# Nanobody mutations against a transposase IS200-like domain-containing protein

The target was a transposase IS200-like domain-containing protein: MARYRKESHTVSDIKYHFVWITKYRYEVLKGSVAFRLRELLRQGCEANGIEILKGGIQKDHVHMLLSCPTNIAPSEIMQRLKGRTSKLLQEEFPELRKKYWGQHIWGRGYFCGTVGEVDQKMIEEYIANQGKEEGNDNFKIGEE

The starting nanobody, numbered sequentially along the chain: EVQLVESGGGLVQAGGSLRLSCVASGITSNLVFMAWYRQPPGNERDWVATIAGDFTFYADSVKGRFTVSRDNAKNTLYLQMNSLEPEDTATYYCWDFQRGIWGQGTLVTVSS

Structure prediction before any mutation:
């Protein structure tokens, strides 16, 4: 698609709250793994024209509040993000690859709900508060 | 008009169990993104548990003791609370993220 279409007012966005879990609920998303996952998610979203409004990485699951172009289905967004992060994290962290026997690190499926303006504020606060006592990795695009 | 009504609170001794219910009335849509919060006396509301589709999540303080679940046929969200401690004393509220509404709350008192 041309750059003018991406920058024009006519691009409609849909806000989604996505939630997905690690396979077996293993608590592997911590330390360097969590930091790298954040980077990979930011990169994957940027490459697809997706804005991260708020993100949270917990030890065994991910919450993302995303503003997405209407021309990308939720299932395609998740396929791209989960597939890339599973591959690259296992390449960079051998202990993770061992724990999953080289298989996919994510559980099947995901939650996706559409988000209105009122819901957005509450969901952002929910994500932020989940990890305030655990030293979580909360983030949004444009903050670093 | 959509309303959330909690029930099942009461007085229980430490180590006991309670099951809270949150019934959604006035609507037929699924309860897909819901949470339980609690407000201890004189304190702010704290997050307890969340159900998002088929996934459940818990605050560290309740993991292994509390279970959130849903019965679609009854439009009811449940919180099974086991091994209760005095620190669990609070008014418990359900929250519907999709509709942006709270229930009225149900009081749980855990005595030592």
């Amino acid at each position: 698609m041309a750059r003018y279409r991406k920058e024009s007012h006519t691009v409609s966005d849909i806000k989604y709250h996505f939630v997905w879990i690690t396979k077996y609920r293993y608590e592997v998303l911590k330390g360097s793994v969590a930091f790298r996952l954040r980077e990979l998610l930011r990169q994957g979203c940027e490459a697809n024209g997706i804005e991260i409004l708020k993100g949270g990485i917990q030890k065994d699951h991910v919450h993302m509040l995303l503003s997405c172009p209407t021309n990308i289905a939720p299932s395609e967004i998740m396929q791209r993000l989960k597939g890339r992060t599973s591959k690259l994290l296992q390449e960079e962290f051998p202990e993770l690859r061992k724990k999953y026997w080289g298989q996919h690190i994510w559980g099947r499926g995901y939650f996706c709900g559409t988000v209105g303006e009122v819901d957005q504020k509450m969901i952002e606060e929910y994500i932020a508060n989940q990890g305030k006592e655990e030293g979580n990795d909360n983030f949004k695009i444009g903050e670093e | 008009e959509v309303q959330l009504v909690e029930s099942g609170g009461g007085l229980v001794q430490a180590g006991g169990s309670l099951r809270l219910s949150c019934v959604a009335s006035g609507i037929t849509s699924n309860l897909v993104f819901m949470a339980w919060y609690r407000q201890p006396p004189g304190n702010e509301r704290d997050w307890v548990a969340t159900i998002a589709g088929d996934f459940t999540f818990y605050a560290d303080s309740v993991k292994g003791r509390f279970t959130v679940s849903r019965d679609n046929a009854k439009n009811t969200l449940y919180l099974q609370m086991n091994s209760l401690e005095p620190e669990d004393t609070a008014t418990y509220y359900c929250w519907d993220f999709q509709r942006g509404i709270w229930g009225q709350g149900t009081l749980v008192t855990v005595s030592s």

All structures here are computed, and every gain, loss or lack of change is an estimate rather than a measurement.

## CDR2 and its neighboring loops

The first candidate changed T to W at position 50 and G to F at position 53, both in the binder's CDR2. It ranked far worse than its parent, the starting design. T50 had hydrogen-bonded to the target's Y126 and lain against it, while G53 only grazed target F111. The candidate had no reliable placement to inspect, but the added bulk may have crowded the interface, and tryptophan cannot supply threonine's hydroxyl.

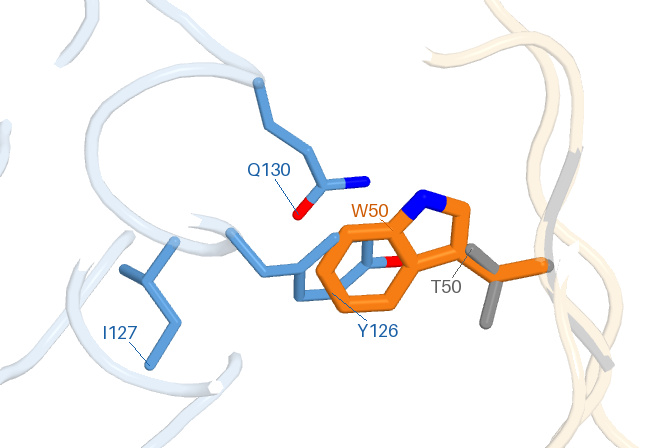
T to W at position 50 near target Y126, I127 and Q130, overlaid on the parent's pose, with the old side chain gray, the new one orange and target residues blue. In every panel, a dashed line is a polar contact in that particular model; the discussion ignores those that don't recur across predictions.

With F to T at position 55 in CDR2 and Q to N at position 98 in CDR3, predicted affinity fell sharply. The parent's F55 covered target V19, I21, Y110 and F111, a hydrophobic patch well suited to a large ring. Q98 merely brushed target D119. The binding geometry became uncertain, and I suspect the lost ring mattered more than the shortened amide.

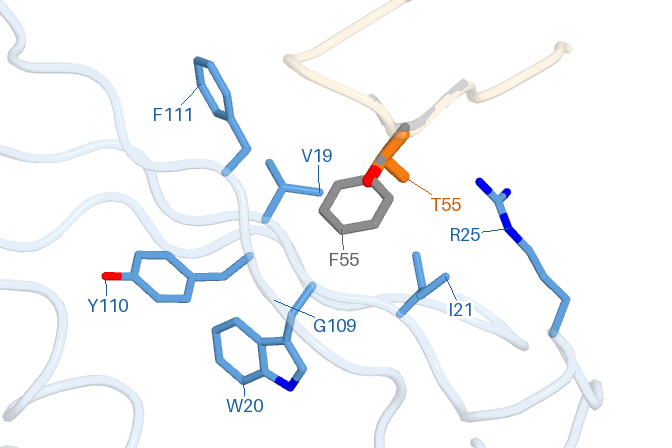
F to T at position 55, overlaid on the parent's pose near target V19, I21, Y110 and F111.

## The phenylalanines at 33 and 57

Next came F to Q at position 33 in CDR1 and F to N at position 57 in CDR2, a pair strongly disfavored by the calculation. F33 had rested against the target's H17, F111 and I123, and F57 against its V19, I21 and H61. No dependable complex emerged. Amides are costly to bury without hydrogen-bond partners, so they were probably poor substitutes on these largely nonpolar surfaces.

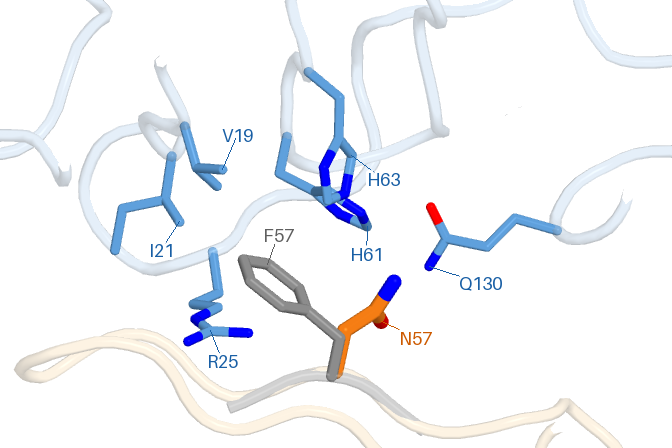
F to N at position 57, overlaid on the parent's pose beside target V19, I21 and H61.

Changing T to S at position 56 in CDR2 and G to D at position 100 in CDR3 was computed to be very unfavorable. T56 hydrogen-bonded to target R25 through the backbone, an interaction serine could in principle have kept. G100 sat at the fringe of target D119, so an aspartate there may have been repelled, or may have denied the loop a conformation that needs glycine. The model could not place this candidate with confidence, leaving both ideas open.

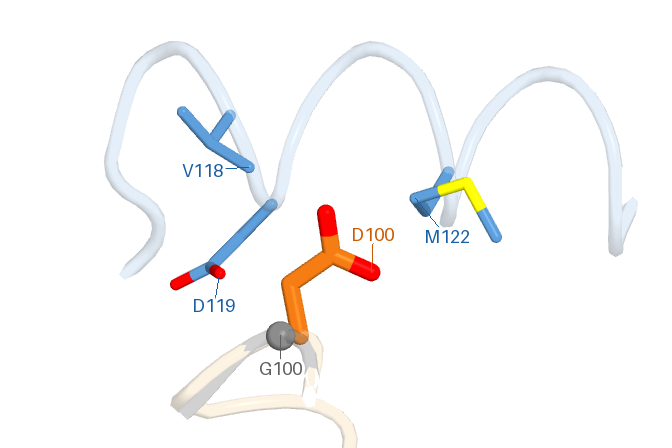
G to D at position 100, overlaid on the parent's pose near target V118, D119 and M122.

Another candidate combined F to Q at position 33 with F to T at position 57, and it ranked much worse. Threonine has a methyl group that asparagine lacks, but it offers little of the surface that F57 presented to target V19, I21 and H61. The docking was again unreliable. Since both candidates with Q33 also lost F57, neither showed which ring mattered more.

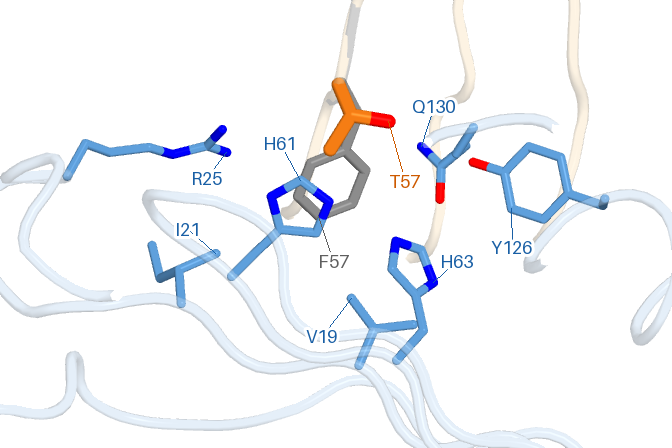
F to T at position 57, overlaid on the parent's pose next to target V19, I21 and H61.

F to L at position 33, together with G to P at position 53, brought a steep drop in predicted affinity. Leucine kept the hydrophobic character but not the flat face that had met target H17, F111 and I123. Proline restricted the CDR2 backbone where glycine had left it free. Either could explain why no convincing arrangement was found.

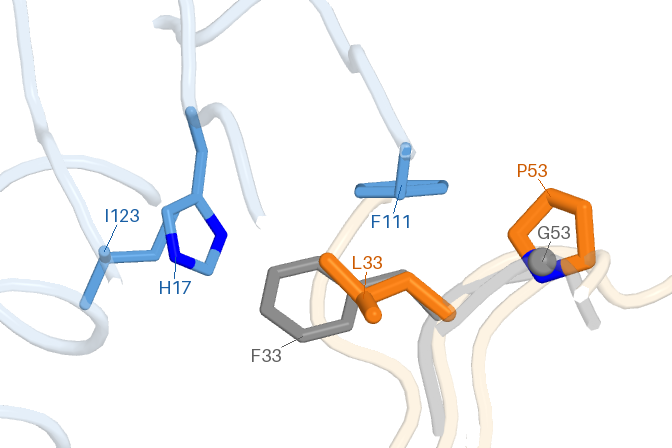
F to L at position 33 and G to P at position 53, overlaid on the parent's pose with target H17, F111 and I123.

## The contacts with target Y126, R25 and F111

The calculation heavily disfavored T to I at position 50 combined with T to M at position 56. Isoleucine is branched like threonine but has no hydroxyl for the hydrogen bond to target Y126. Methionine put a long nonpolar chain near the charged R25 of the target. Both were plausible liabilities, though the predicted complex was too uncertain to confirm either.

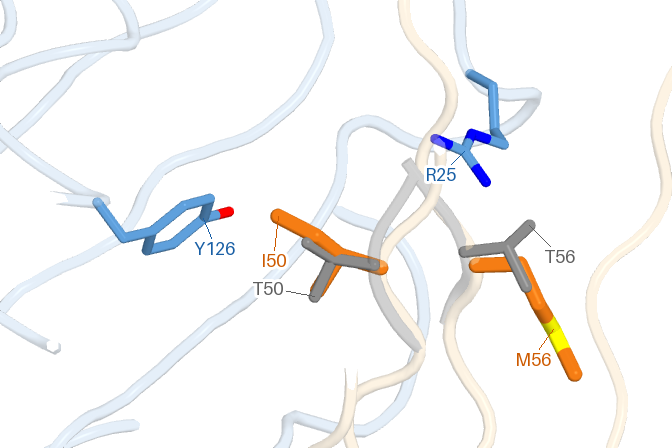
T to I at position 50 and T to M at position 56, with target Y126 and R25.

A candidate carrying F to L at position 55 and Q to S at position 98 ranked worse. Where F55 had spanned target V19, I21, Y110 and F111, L55 reached only Y110. S98 skimmed target D119 just as Q98 had. The visible loss was therefore at position 55, suggesting that hydrophobicity without the ring's breadth was not enough.

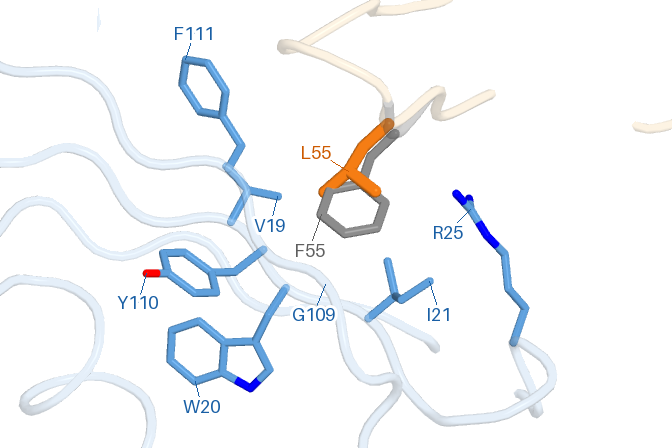
F to L at position 55 among target V19, I21, Y110 and F111.

With V to Q at position 32 in CDR1 and R to H at position 99 in CDR3, predicted affinity rose. V32 had leaned on target F111, whereas Q32 hardly reached it, and neither residue at 99 made a persistent target contact. Elsewhere, the binder's F33 gained a contact with target Y126. A subtle resettling of the loops may have helped, but the mutated residues' own contacts did not explain the gain. This candidate became the parent, carrying Q32 and H99 forward.

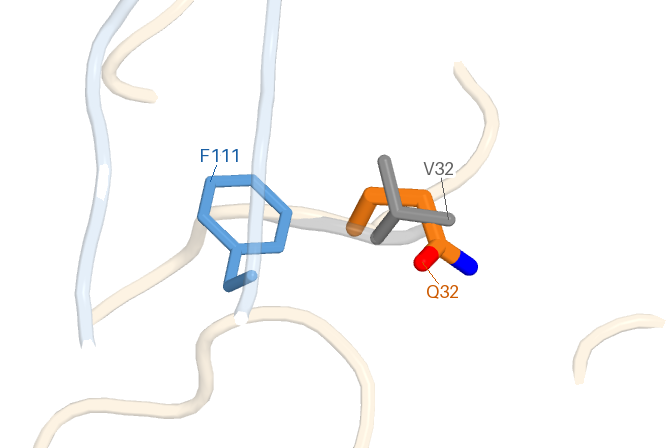
V to Q at position 32 beside target F111.

## The target's strand surface and nearby loop

On the new parent, F to I at position 33 and F to L at position 57 were computed to be highly unfavorable. F33 had been touching target H17, F111, I123 and Y126, while F57 still met V19, I21 and H61. Both replacements were hydrophobic, yet the model found no trustworthy binding mode. Ring size and shape seemed to matter at one or both sites.

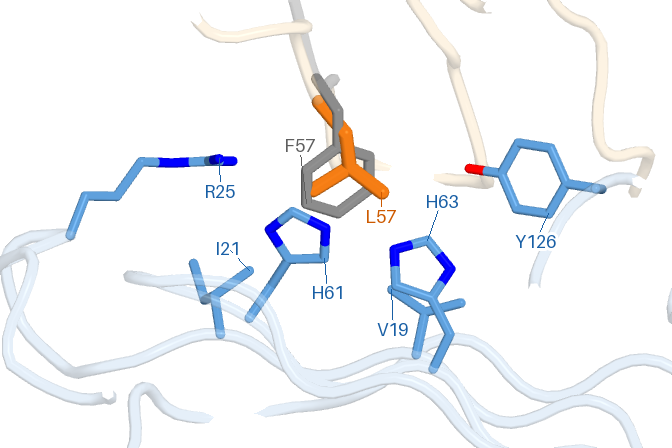
F to L at position 57 near target V19, I21 and H61.

F to Y at position 57, paired with H to V at position 99, ranked far below the parent. Tyrosine preserved the ring but added a hydroxyl that may have lacked room or a partner around target V19, I21 and H61. H99 had no steady contact to lose, although valine could have altered CDR3's shape. With the candidate's placement unresolved, the cause stayed uncertain.

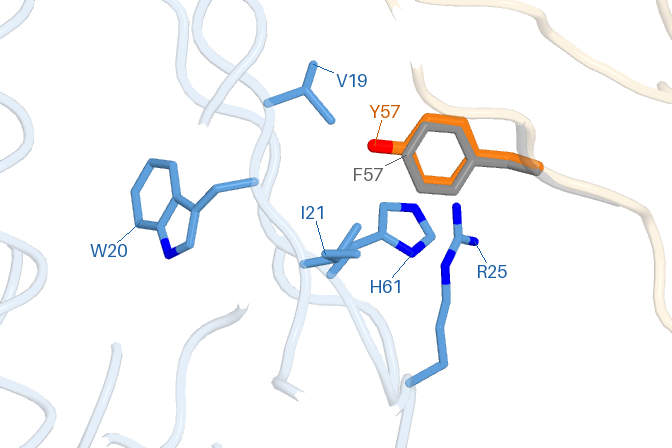
F to Y at position 57, overlaid on the parent's pose with target V19, I21 and H61.

Two CDR2 mutations, A to V at position 52 and T to D at position 56, were strongly favored by the calculation. A52 had touched only target F111, and V52 kept that contact while extending to V19. D56 retained the backbone hydrogen bond to target R25 and added a salt bridge with it. In CDR3, the binder's F97 also picked up target M122.

The likely explanation was a better-filled hydrophobic gap alongside a complementary charge, though the two contributions could not be separated. This candidate became the parent, adding V52 and D56 to Q32 and H99.

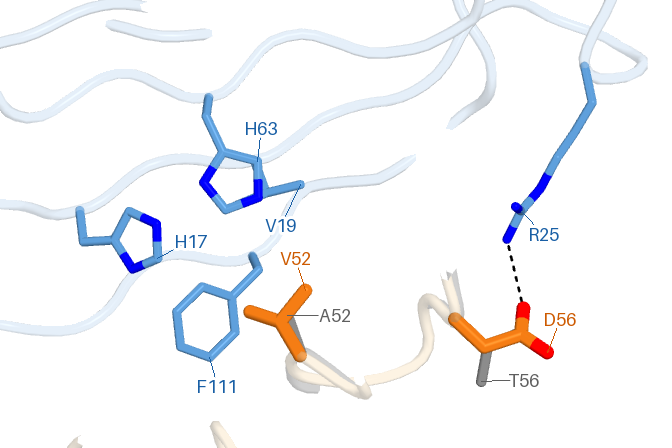
A to V at position 52 and T to D at position 56, with target V19, F111 and R25.

## The target's helix face

Predicted affinity fell with T to P at position 50 and F to Y at position 55. The binder adopted a different pose. P50 lay against target F111, without the hydrogen bond and packing that T50 had made with Y126. Y55 left the patch formed by target V19, I21, Y110 and F111 for Y126 and Q130 on the helix. These new contacts reflected a rearranged complex, and apparently did not make up for the old ones.

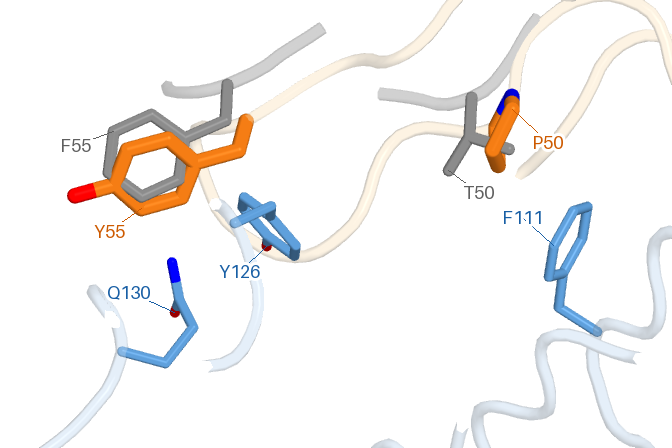
F to Y at position 55 and T to P at position 50, with target F111, Y126 and Q130 and the parent overlaid on the candidate's pose.

In CDR3, W to F at position 95 and F to E at position 97 ranked much worse. W95 had pressed against target M122, and F97 against M122 and Y126. Methionine's flexible, sulfur-containing side chain sits well against aromatic rings. Shrinking one ring and replacing the other with a charge probably undermined that fit, though no credible complex was available to check.

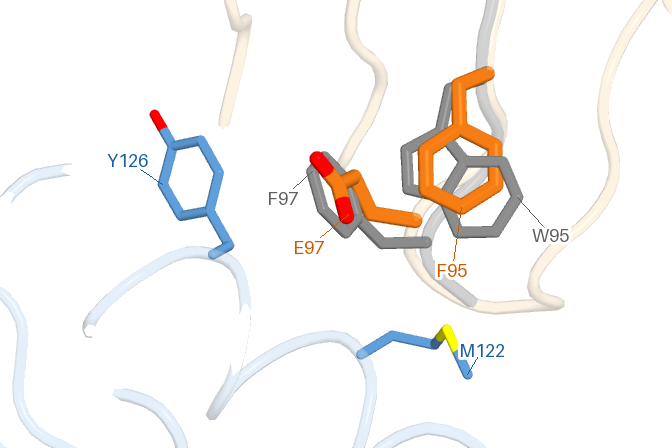
W to F at position 95 and F to E at position 97, overlaid on the parent's pose near target M122 and Y126.

## CDR2 around position 52

V to P at position 52 with F to V at position 55 was computed to be very unfavorable. The parent's V52 and F55 both touched target V19 and F111, with F55 extending to I21 and Y110. The model lost confidence in where the binder sat. Valine was probably too small to cover that patch, consistent with the earlier threonine and leucine candidates, and proline may have strained the loop.

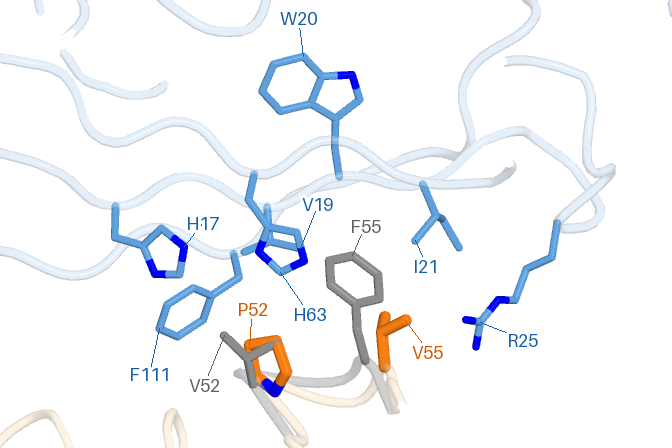
F to V at position 55 and V to P at position 52, near target V19, I21 and F111.

Combining V to P at position 52 with D to N at position 56 lowered predicted affinity sharply. P52 still touched target V19 and F111, and N56 kept the backbone hydrogen bond to R25, but the salt bridge disappeared. Asparagine is nearly aspartate's shape without its charge, so this pointed toward the value of the ion pair. A cost from proline could not be excluded.

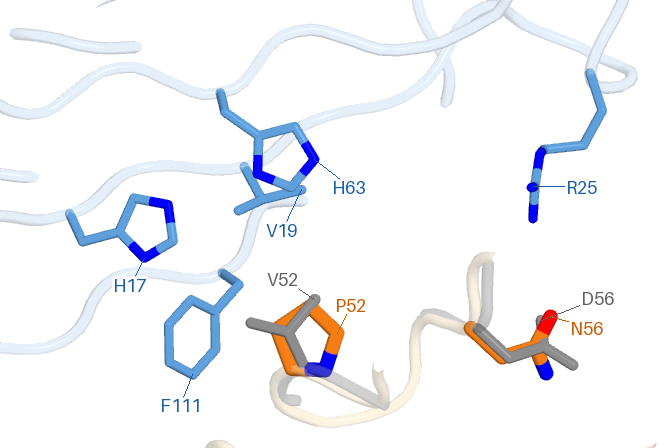
V to P at position 52 and D to N at position 56, with target V19, F111 and R25.

## The whole interface

The best design overall carried V to Q at position 32, A to V at position 52, T to D at position 56 and R to H at position 99. It ranked far better than the start, and its interface was predicted with confidence.

Its sequence: EVQLVESGGGLVQAGGSLRLSCVASGITSNLQFMAWYRQPPGNERDWVATIVGDFDFYADSVKGRFTVSRDNAKNTLYLQMNSLEPEDTATYYCWDFQHGIWGQGTLVTVSS

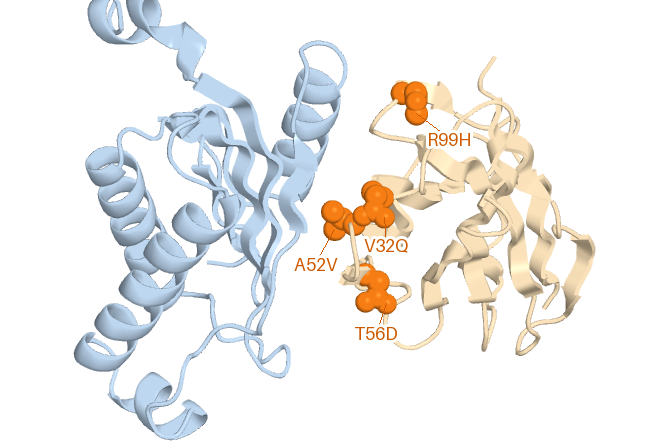
The final complex, with the target pale blue, the binder pale orange and the side chains that differ from the start as orange spheres.

The predictions favored broad hydrophobic coverage of the target's strand surface. That meant phenylalanine at binder position 55 over V19, I21, Y110 and F111, phenylalanine at 57 against V19, I21 and H61, and valine at 52 against V19 and F111. Beside this patch, they favored a negative charge at binder position 56 to pair with target R25.

Along the target's helix, the preferred design kept F33 bridging I123 and Y126 to the strand's H17, W95 on M122, and F97 on M122 and Y126. A small hydroxyl-bearing residue, T50, supplied a hydrogen bond to target Y126. Framework W47, which was never varied, lay against target Y126 and Q130. Binder Q32 and H99 came along with a predicted gain but had no clear contact role.

The calculations disfavored candidates that swapped the interface rings for smaller or polar side chains, put tyrosine at 55 or 57, replaced T50, introduced proline at 52, or gave up glycine at 53 or 100. Because every candidate carried two mutations, these are cautions drawn from pairs, and no single substitution's effect was isolated.